Designing an antibody Fv against NADH dehydrogenase subunit E

One arginine stands apart at this site on NADH dehydrogenase subunit E from Yoonia maricola: it sits in a loop, while the rest of the site lies along helices. Every structure and binding effect described here is predicted by computation, not measured.

Target sequence: MKKLALTAVLTFATVISAGHLSAQTALKDVAKVRDGIIFVGMAYEISERCDSINARLFRGLNYLQSLRSHARDLGYSEAEIDAYINDDAEKDRLEGIARRQLADLGVIRGDEATYCSVGRAQMDANTRVGWLLR

Starting Fv: VH: EVQLVESGGGLVQPGGSLRLSCAASGFDVLFREIHWVRQAPGKGLEWVAYISSFIGSISYADSVKGRFTISADTSKNTAYLQMNSLRAEDTAVYYCARDRGLYPFRGGLDYWGQGTLVTVSS VL: DIQMTQSPSSLSASVGDRVTITCRASQSISDKLAWYQQKPGKAPKLLIYSASRLQSGVPSRFSGSGSGTDFTLTISSLQPEDFATYYCQQTAYTPRTFGQGTKVEIK

Modelled complex:
């Protein structure tokens, strides 16, 4: 009789935990994933606009794969992760944030020299963005 | 320099199949979306499909879904469009093109191939 | 699917004219609009991306404006090489829908 009651309680608690994790936090609100995609976007925008700075494209790929692995470790399915990274409205939102952060760092749209200056400062400071550049 | 070269077009009977190739140079197809866009004789542009090898994403226009399959071989730097169950309305010049955006951005199709003609006729 | 409606479907103009072409989306696409030029027998050429950004190598007489649902391509002083068909394309969502085109002809 004692073993049956304990077993039932543990089984029920395990089911509840799994269901609550997947229902309670949207991937767009997982800071490490959201911010990581923004950093990749910032680096790629710098490389597109500054001829003397190149993106480390394979490093960016590996970094994005690490963010996918992080989401998987939090209990998101491959389908949930794929739906997030392909969400067109979310990509637009993250692009806007990335461009706003570049402007805050001193980028002036249409002015290549400001992209190059910000890119070099990021590399010199060894930020995540700078780590994606060479 | 960035180049895209289509091949594999030709004349085919209704219900037949063709495979189009898009050989890319000057960039790595792993990192850029590759799109197929078609244009029927005397008509406008119609988007067909894209592939992103970078994030493993594929999408099709409803008019071709279930009949066409886009793929890429990144080791050959080439994208493909397998066209099955072809119909007369699939008659068009087929272009492959690259999107200028790196993930997560999208921008527009900045480089296009010359196009390859597909004619579906009895 | 997002419908893209271009206006006008054709126009006649003279060299030196200011030409305006509009493109309307059936729902908001933010600034995710591209403009293309196509000459007979040739592949399209990208002119404008992100509604207003000029593609490298495109003459500065081309400009784009708009956001949301209403977009405009402007040619400030039409040149002989600008007689072509122009297409808009939304790049926000799949399917990445094109407008039906605007043919610009010599008057």
């Amino acid at each position: 009789m004692k073993k049956l009651a304990l077993t039932a309680v543990l089984t029920f608690a395990t089911v509840i935990s799994a269901g609550h994790l997947s229902a309670q936090t949207a991937l767009k609100d997982v800071a490490k994933v959201r911010d990581g995609i923004i950093f990749v976007g910032m680096a790629y925008e710098i490389s597109e606009r500054c001829d003397s700075i190149n993106a480390r494209l394979f490093r960016g790929l590996n970094y994005l794969q690490s963010l996918r692995s992080h989401a998987r470790d939090l209990g998101y399915s491959e389908a949930e992760i794929d739906a997030y990274i392909n969400d067109d409205a979310e990509k637009d939102r993250l692009e806007g944030i990335a461009r706003r952060q570049l402007a805050d760092l001193g980028v002036i749209r249409g002015d290549e020299a400001t992209y190059c200056s910000v890119g070099r400062a990021q590399m010199d400071a060894n930020t995540r963005v700078g780590w994606l550049l060479r | 320099e960035v180049q895209l070269v289509e091949s594999g077009g030709g004349l085919v009977q209704p219900g037949g199949s063709l495979r189009l190739s898009c050989a890319a140079s000057g960039f790595d197809v792993l990192f850029r979306e590759i799109h197929w866009v078609r244009q029927a004789p005397g008509k406008g542009l119609e988007w067909v499909a894209y592939i992103s090898s970078f994030i493993g994403s594929i999408s099709y226009a409803d008019s071709v879904k279930g009949r066409f399959t886009i793929s890429a071989d990144t080791s050959k730097n080439t994208a493909y469009l397998q066209m099955n169950s072809l119909r007369a309305e699939d008659t068009a010049v087929y272009y492959c093109a690259r999107d200028r955006g790196l993930y997560p951005f999208r921008g527009g199709l900045d480089y296009w191939g010359q196009g390859t003609l597909v004619t579906v006729s009895s | 699917d997002i419908q893209m409606t271009q206006s006008p479907s054709s126009l006649s103009a003279s060299v030196g004219d200011r030409v305006t072409i509009t493109c309307r989306a059936s729902q908001s696409i933010s600034d995710k609009l591209a403009w293309y030029q196509q000459k007979p027998g040739k592949a399209p050429k990208l002119l404008i991306y992100s509604a207003s950004r000029l593609q490298s190598g495109v003459p500065s007489r081309f400009s784009g404006s708009g956001s949301g649902t209403d977009f405009t391509l402007t040619i400030s002083s039409l040149q002989p090489e600008d007689f072509a068909t122009y297409y808009c394309q939304q790049t926000a969502y799949t399917p990445r829908t094109f407008g039906q085109g605007t043919k610009v002809e010599i008057k």

Numbering is sequential along each chain. Each trial edits the baseline, meaning the best design so far, and is compared with it.

1. Heavy-chain S57T with light-chain R53W/T94D is predicted to leave binding about the same, so the baseline stays. In CDR-L2, W53 still lies against target R109 and removes a positive charge near target R49, R99 and R109, but gives up a salt bridge to target E45. In CDR-L3, D94 replaces a hydrogen bond to target D88 with a like-charge encounter. In CDR-H2, T57 touches target N86 without serine's hydrogen bond. Gains and losses may cancel.

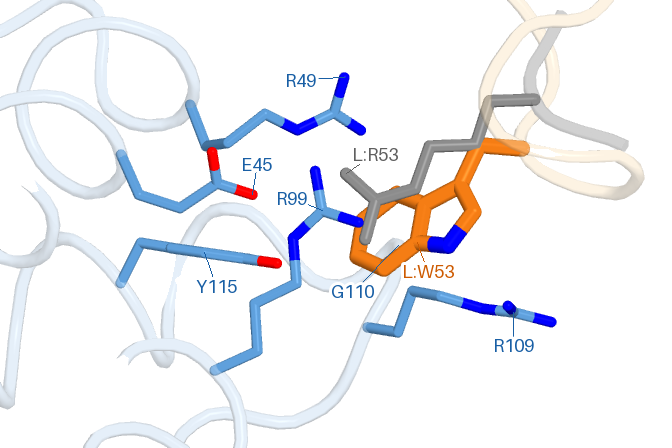
Light-chain R53W near target E45, R49, R99 and R109, with the old side chain gray, the new one orange and target residues blue. Throughout, dashed lines are the polar contacts of just the one model drawn; a bond that most other predictions lack is treated as absent in the text.

2. Heavy-chain G107R is predicted to destabilize the complex severely and is dropped. This CDR-H3 glycine has no consistent target contact, and the variant cannot be placed reliably, so contacts offer no explanation. The loop may need glycine's small size or backbone freedom.

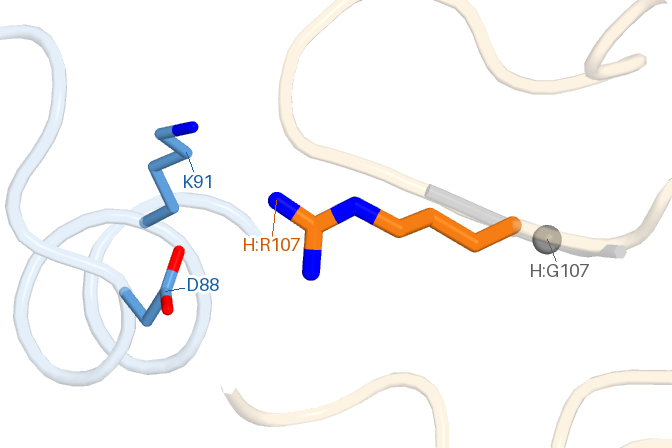
Heavy-chain G107R near target D88 and K91, with the variant laid onto the earlier design's pose.

3. Light-chain S52D/R53S is predicted to boost binding, and both edits enter the baseline. D52 turns a hydrogen bond with target R109 into a salt bridge. S53 loses the bridge to target E45 but withdraws a positive charge from the target's arginine cluster. A more negative CDR-L2 plausibly suits this patch, although neither edit is tested alone.

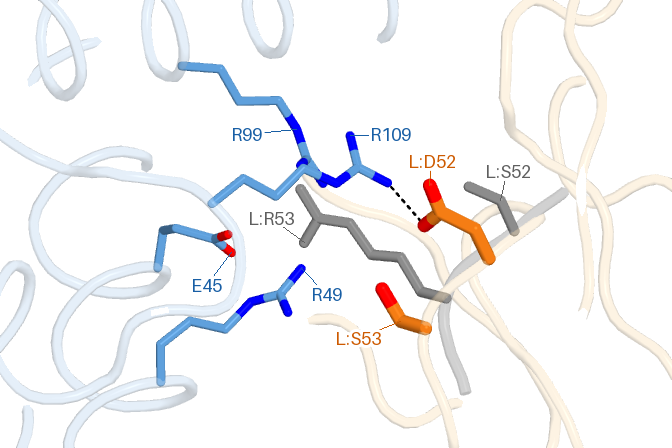
Light-chain S52D/R53S beside target E45, R49, R99 and R109.

4. With heavy-chain F31K and light-chain A92R, the Fv is predicted to bind far more weakly, and neither is kept. In CDR-H1, F31 rests on target L57 and F58, whereas lysine finds no lasting partner. In CDR-L3, R92 gains a salt bridge to target D92, while light-chain S30 loses its hydrogen bond to that residue. Lost hydrophobic packing may outweigh the new ion pair.

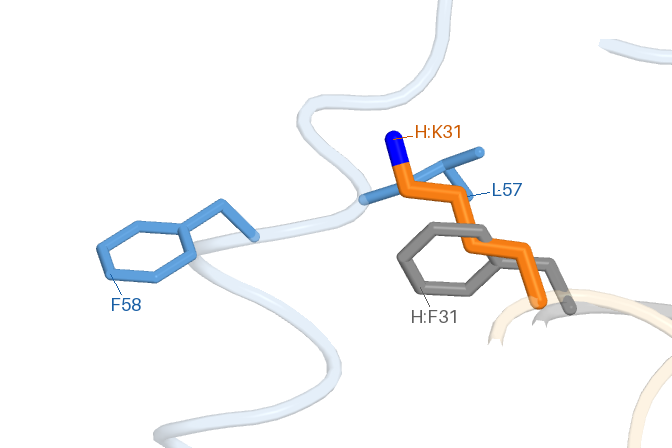
Heavy-chain F31K with target L57 and F58.

5. Heavy-chain L30E/L102F is predicted to diminish binding, leaving the baseline unchanged. In CDR-H3, F102 keeps leucine's contact with target Y44 and also reaches V40 and L64. In CDR-H1, E30 loses the packing against target F58 and only grazes L61. A carboxylate beside this nonpolar patch could be costly, but the larger ring might also fit poorly.

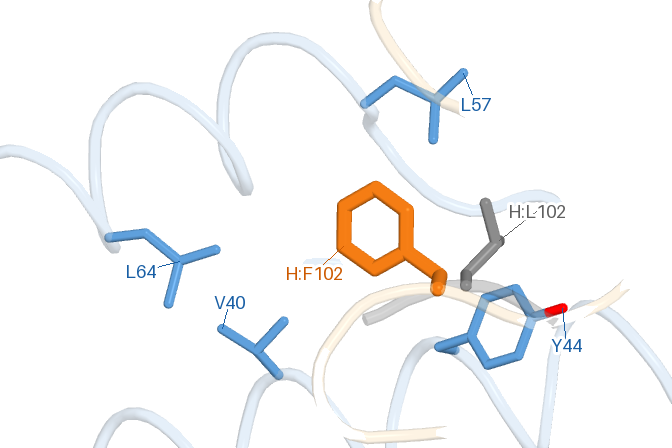
Heavy-chain L102F among target V40, Y44, L57 and L64.

6. Heavy-chain F31I/R106K is predicted to destabilize the complex and is set aside. I31 touches target L61 instead of L57 and F58. In CDR-H3, K106 exchanges a hydrogen bond to the backbone of target D88 for a salt bridge to its side chain. That exchange looks reasonable, so I suspect the missing ring, though the edits cannot be separated.

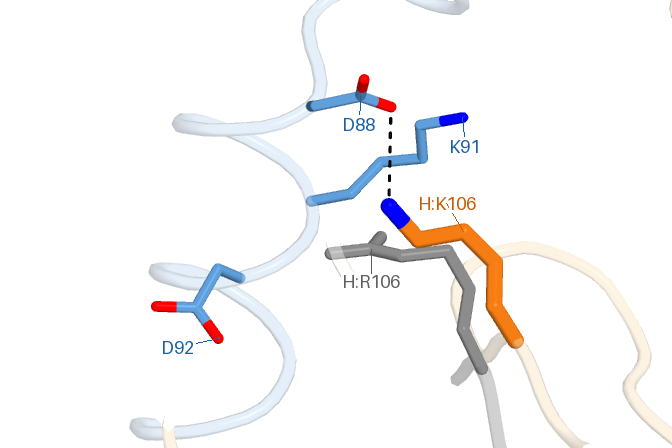
Heavy-chain R106K near target D88, K91 and D92.

7. Combining heavy-chain Y103F with light-chain Y49A/Y93M is predicted to diminish binding, so all three tyrosines stay. In CDR-H3, F103 retains target I37 and K91 but trades I85 for L64. Framework A49 no longer reaches target R49, and in CDR-L3, M93 keeps target D88 but loses A89. Any of these losses could contribute.

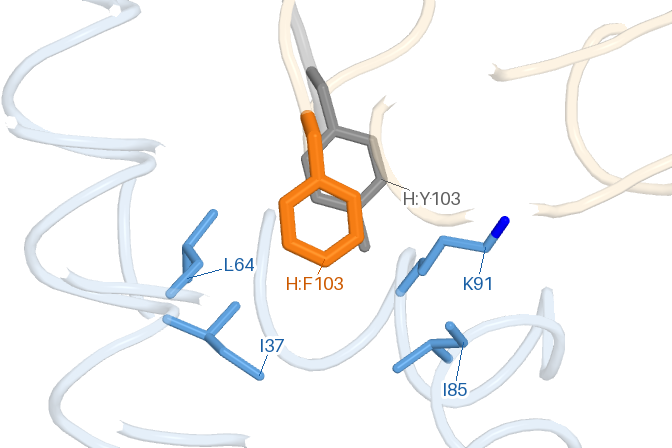
Heavy-chain Y103F with target I37, L64, I85 and K91.

8. With heavy-chain P104I alone, the Fv is predicted to bind more tightly and becomes the baseline. The CDR-H3 proline touches target I37 and K91, while isoleucine spans target G41, K91, L94 and E95. Heavy-chain R32 and the backbone of heavy-chain R100 also gain hydrogen bonds to target Y44. The benefit may come from broader packing, from releasing proline's backbone constraint, or both.

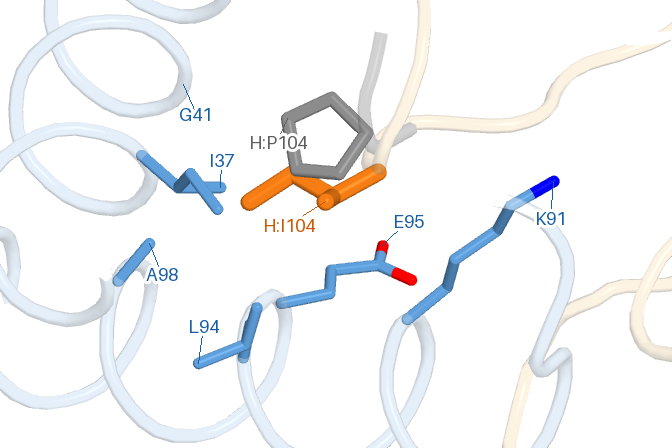
Heavy-chain P104I among target I37, G41, K91, L94 and E95.

9. Heavy-chain L30R/F54G/F105L is predicted to stabilize the complex, and all three edits carry forward. In CDR-H3, L105 keeps target G41, E45 and E95, releases A98 and R99, and adds Y44. Light-chain D31 gains a salt bridge to target R99. Meanwhile, R30 and CDR-H2's G54 surrender most of their predecessors' packing against target F58, L61 and L64, so the contacts explain the gain poorly.

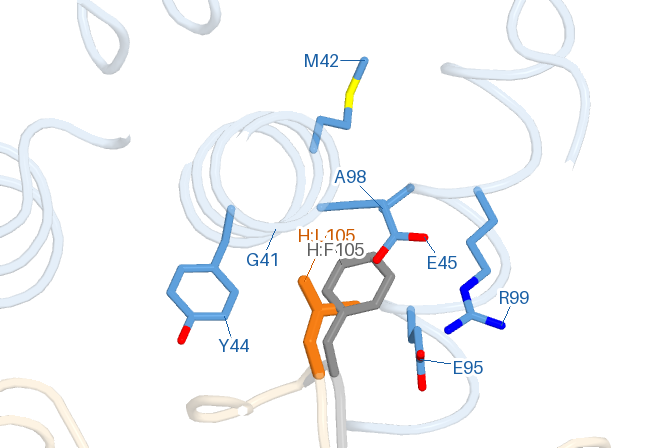
Heavy-chain F105L with target G41, Y44, E45, E95, A98 and R99.

10. Heavy-chain F31D/R106Q is predicted to diminish binding sharply and is discarded. Where F31 covers target L57, F58 and L61, aspartate touches only L57. Q106 loses arginine's salt bridge to target D88 and its packing against K91. The pair probably puts charge on a nonpolar surface while removing charge that has a partner.

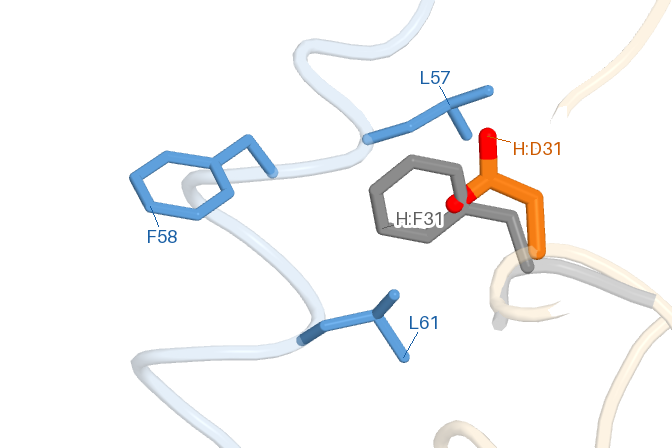
Heavy-chain F31D beside target L57, F58 and L61.

11. Given heavy-chain F31M and light-chain S53Q/A92Y, the Fv is predicted to bind more weakly, so the baseline holds. M31 touches the same residues as phenylalanine, Q53 keeps the hydrogen bond to target R49 while reaching R109, and Y92 meets target D92. These contacts show no obvious fault. Elsewhere, heavy-chain Y50 loses its hydrogen bond to target K91 and light-chain Y93 leaves target D88, which may matter.

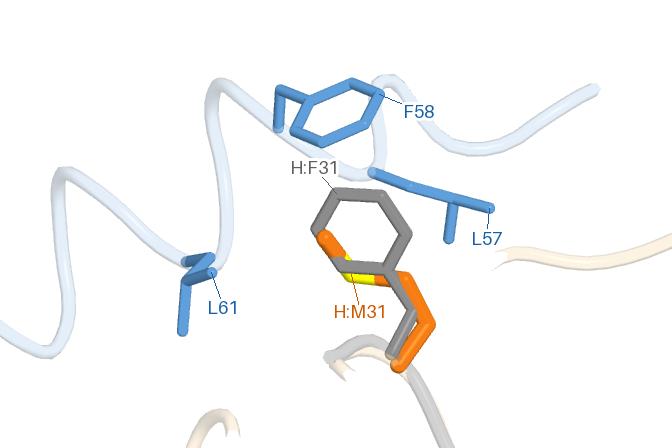
Heavy-chain F31M beside target L57, F58 and L61.

12. For heavy-chain I104F/L105F with light-chain S53R, predicted binding hardly changes, and the edits are not adopted. F104 keeps target I37 and K91 but exchanges G41, L94 and E95 for L64. F105 leaves target E45 and E95 and picks up V40. R53 replaces a hydrogen bond to target R49 with packing between like charges. CDR-H3 seems to find an alternative, comparable fit.

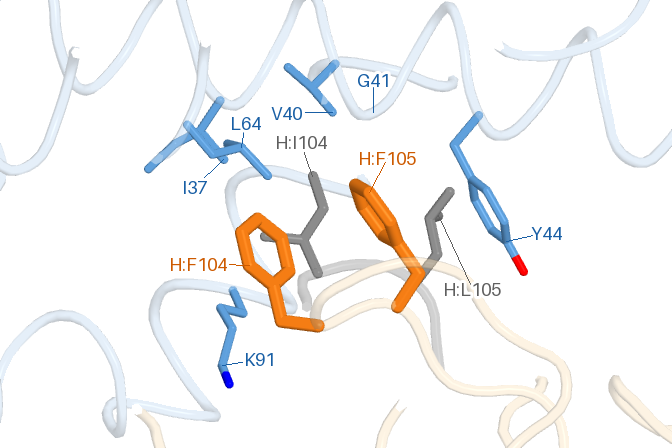
Heavy-chain I104F/L105F near target I37, V40, G41, Y44, L64 and K91, with the old binder laid onto the new pose.

13. Light-chain D31E is predicted to destabilize the complex, so aspartate stays. In CDR-L1, D31 bridges to target R99 and R109. Glutamate loses those bridges and sits near target E95. One extra methylene apparently carries the same charge from attractive surroundings into repulsive ones.

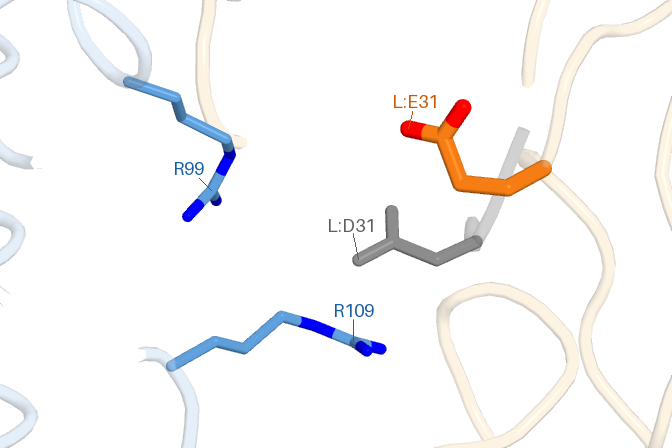
Light-chain D31E with target R99 and R109.

14. Heavy-chain S57T with light-chain T94A has little predicted effect on binding and is not carried forward. T57 trades a hydrogen bond to target N86 for packing against I85 and N86. A94 loses the side-chain hydrogen bond to target D88 but preserves the backbone one, suggesting that this hydroxyl is dispensable.

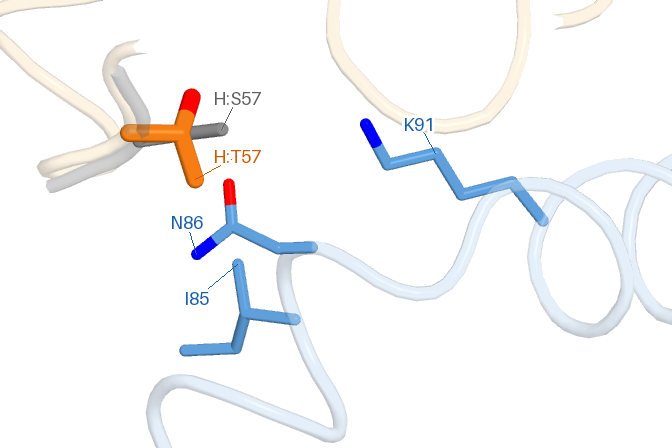
Heavy-chain S57T near target I85, N86 and K91.

15. Heavy-chain I104K is predicted to bind about as tightly as the baseline, which is retained. Lysine abandons isoleucine's packing and lies against target I85, near the like charge of K91. Hydrogen bonds to target Y44 and K91 disappear, while heavy-chain I55 and L102 gain hydrophobic contacts that may compensate. This tolerance hints that leaving proline matters more than having isoleucine specifically.

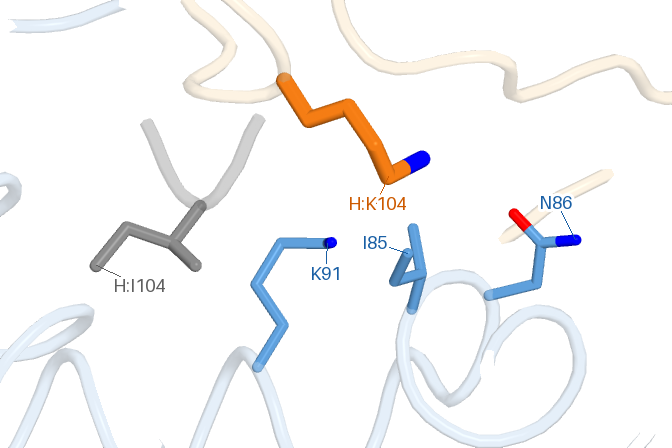
Heavy-chain I104K near target I85, N86 and K91, with the old binder laid onto the new pose.

The best design carries heavy-chain L30R/F54G/P104I/F105L and light-chain S52D/R53S. It is predicted to bind far more tightly than the starting Fv, and its interface is modelled with confidence.

Final Fv: VH: EVQLVESGGGLVQPGGSLRLSCAASGFDVRFREIHWVRQAPGKGLEWVAYISSGIGSISYADSVKGRFTISADTSKNTAYLQMNSLRAEDTAVYYCARDRGLYILRGGLDYWGQGTLVTVSS VL: DIQMTQSPSSLSASVGDRVTITCRASQSISDKLAWYQQKPGKAPKLLIYSADSLQSGVPSRFSGSGSGTDFTLTISSLQPEDFATYYCQQTAYTPRTFGQGTKVEIK

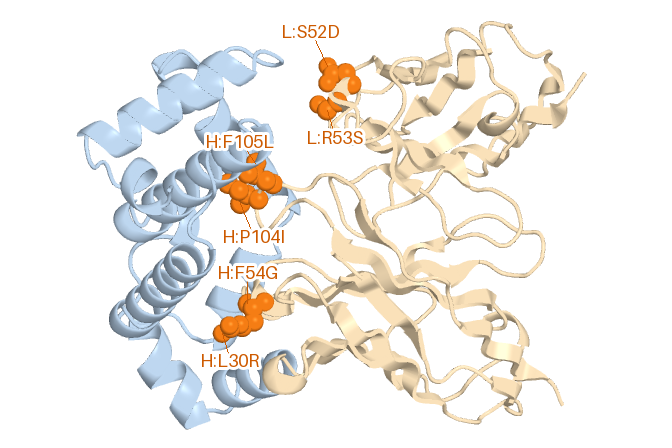
The final complex, with the target pale blue, the binder pale orange and side chains that differ from the start as orange spheres.

For this target, the predictions favor a largely hydrophobic CDR-H3 against the helices. Heavy-chain L102, Y103, I104 and L105 cover target I37, G41, Y44, I85 and L94, although position 104 also tolerates phenylalanine or lysine with rearranged contacts. Heavy-chain F31 appears to suit the target's L57, F58 and L61 patch. Every variant replacing it fares worse, the charged ones most of all, though each includes other edits.

Around that core, the predictions favor accurately placed charges. Light-chain D31 pairs with target R99 and R109, and light-chain D52 with R109, beside a small, neutral light-chain S53. Heavy-chain R100 and R106 meet target E48 and D88 respectively, while light-chain K32 meets target D92 and E95. The predictions argue against charge at heavy-chain 31, a longer acid at light-chain 31, and arginine in place of heavy-chain G107.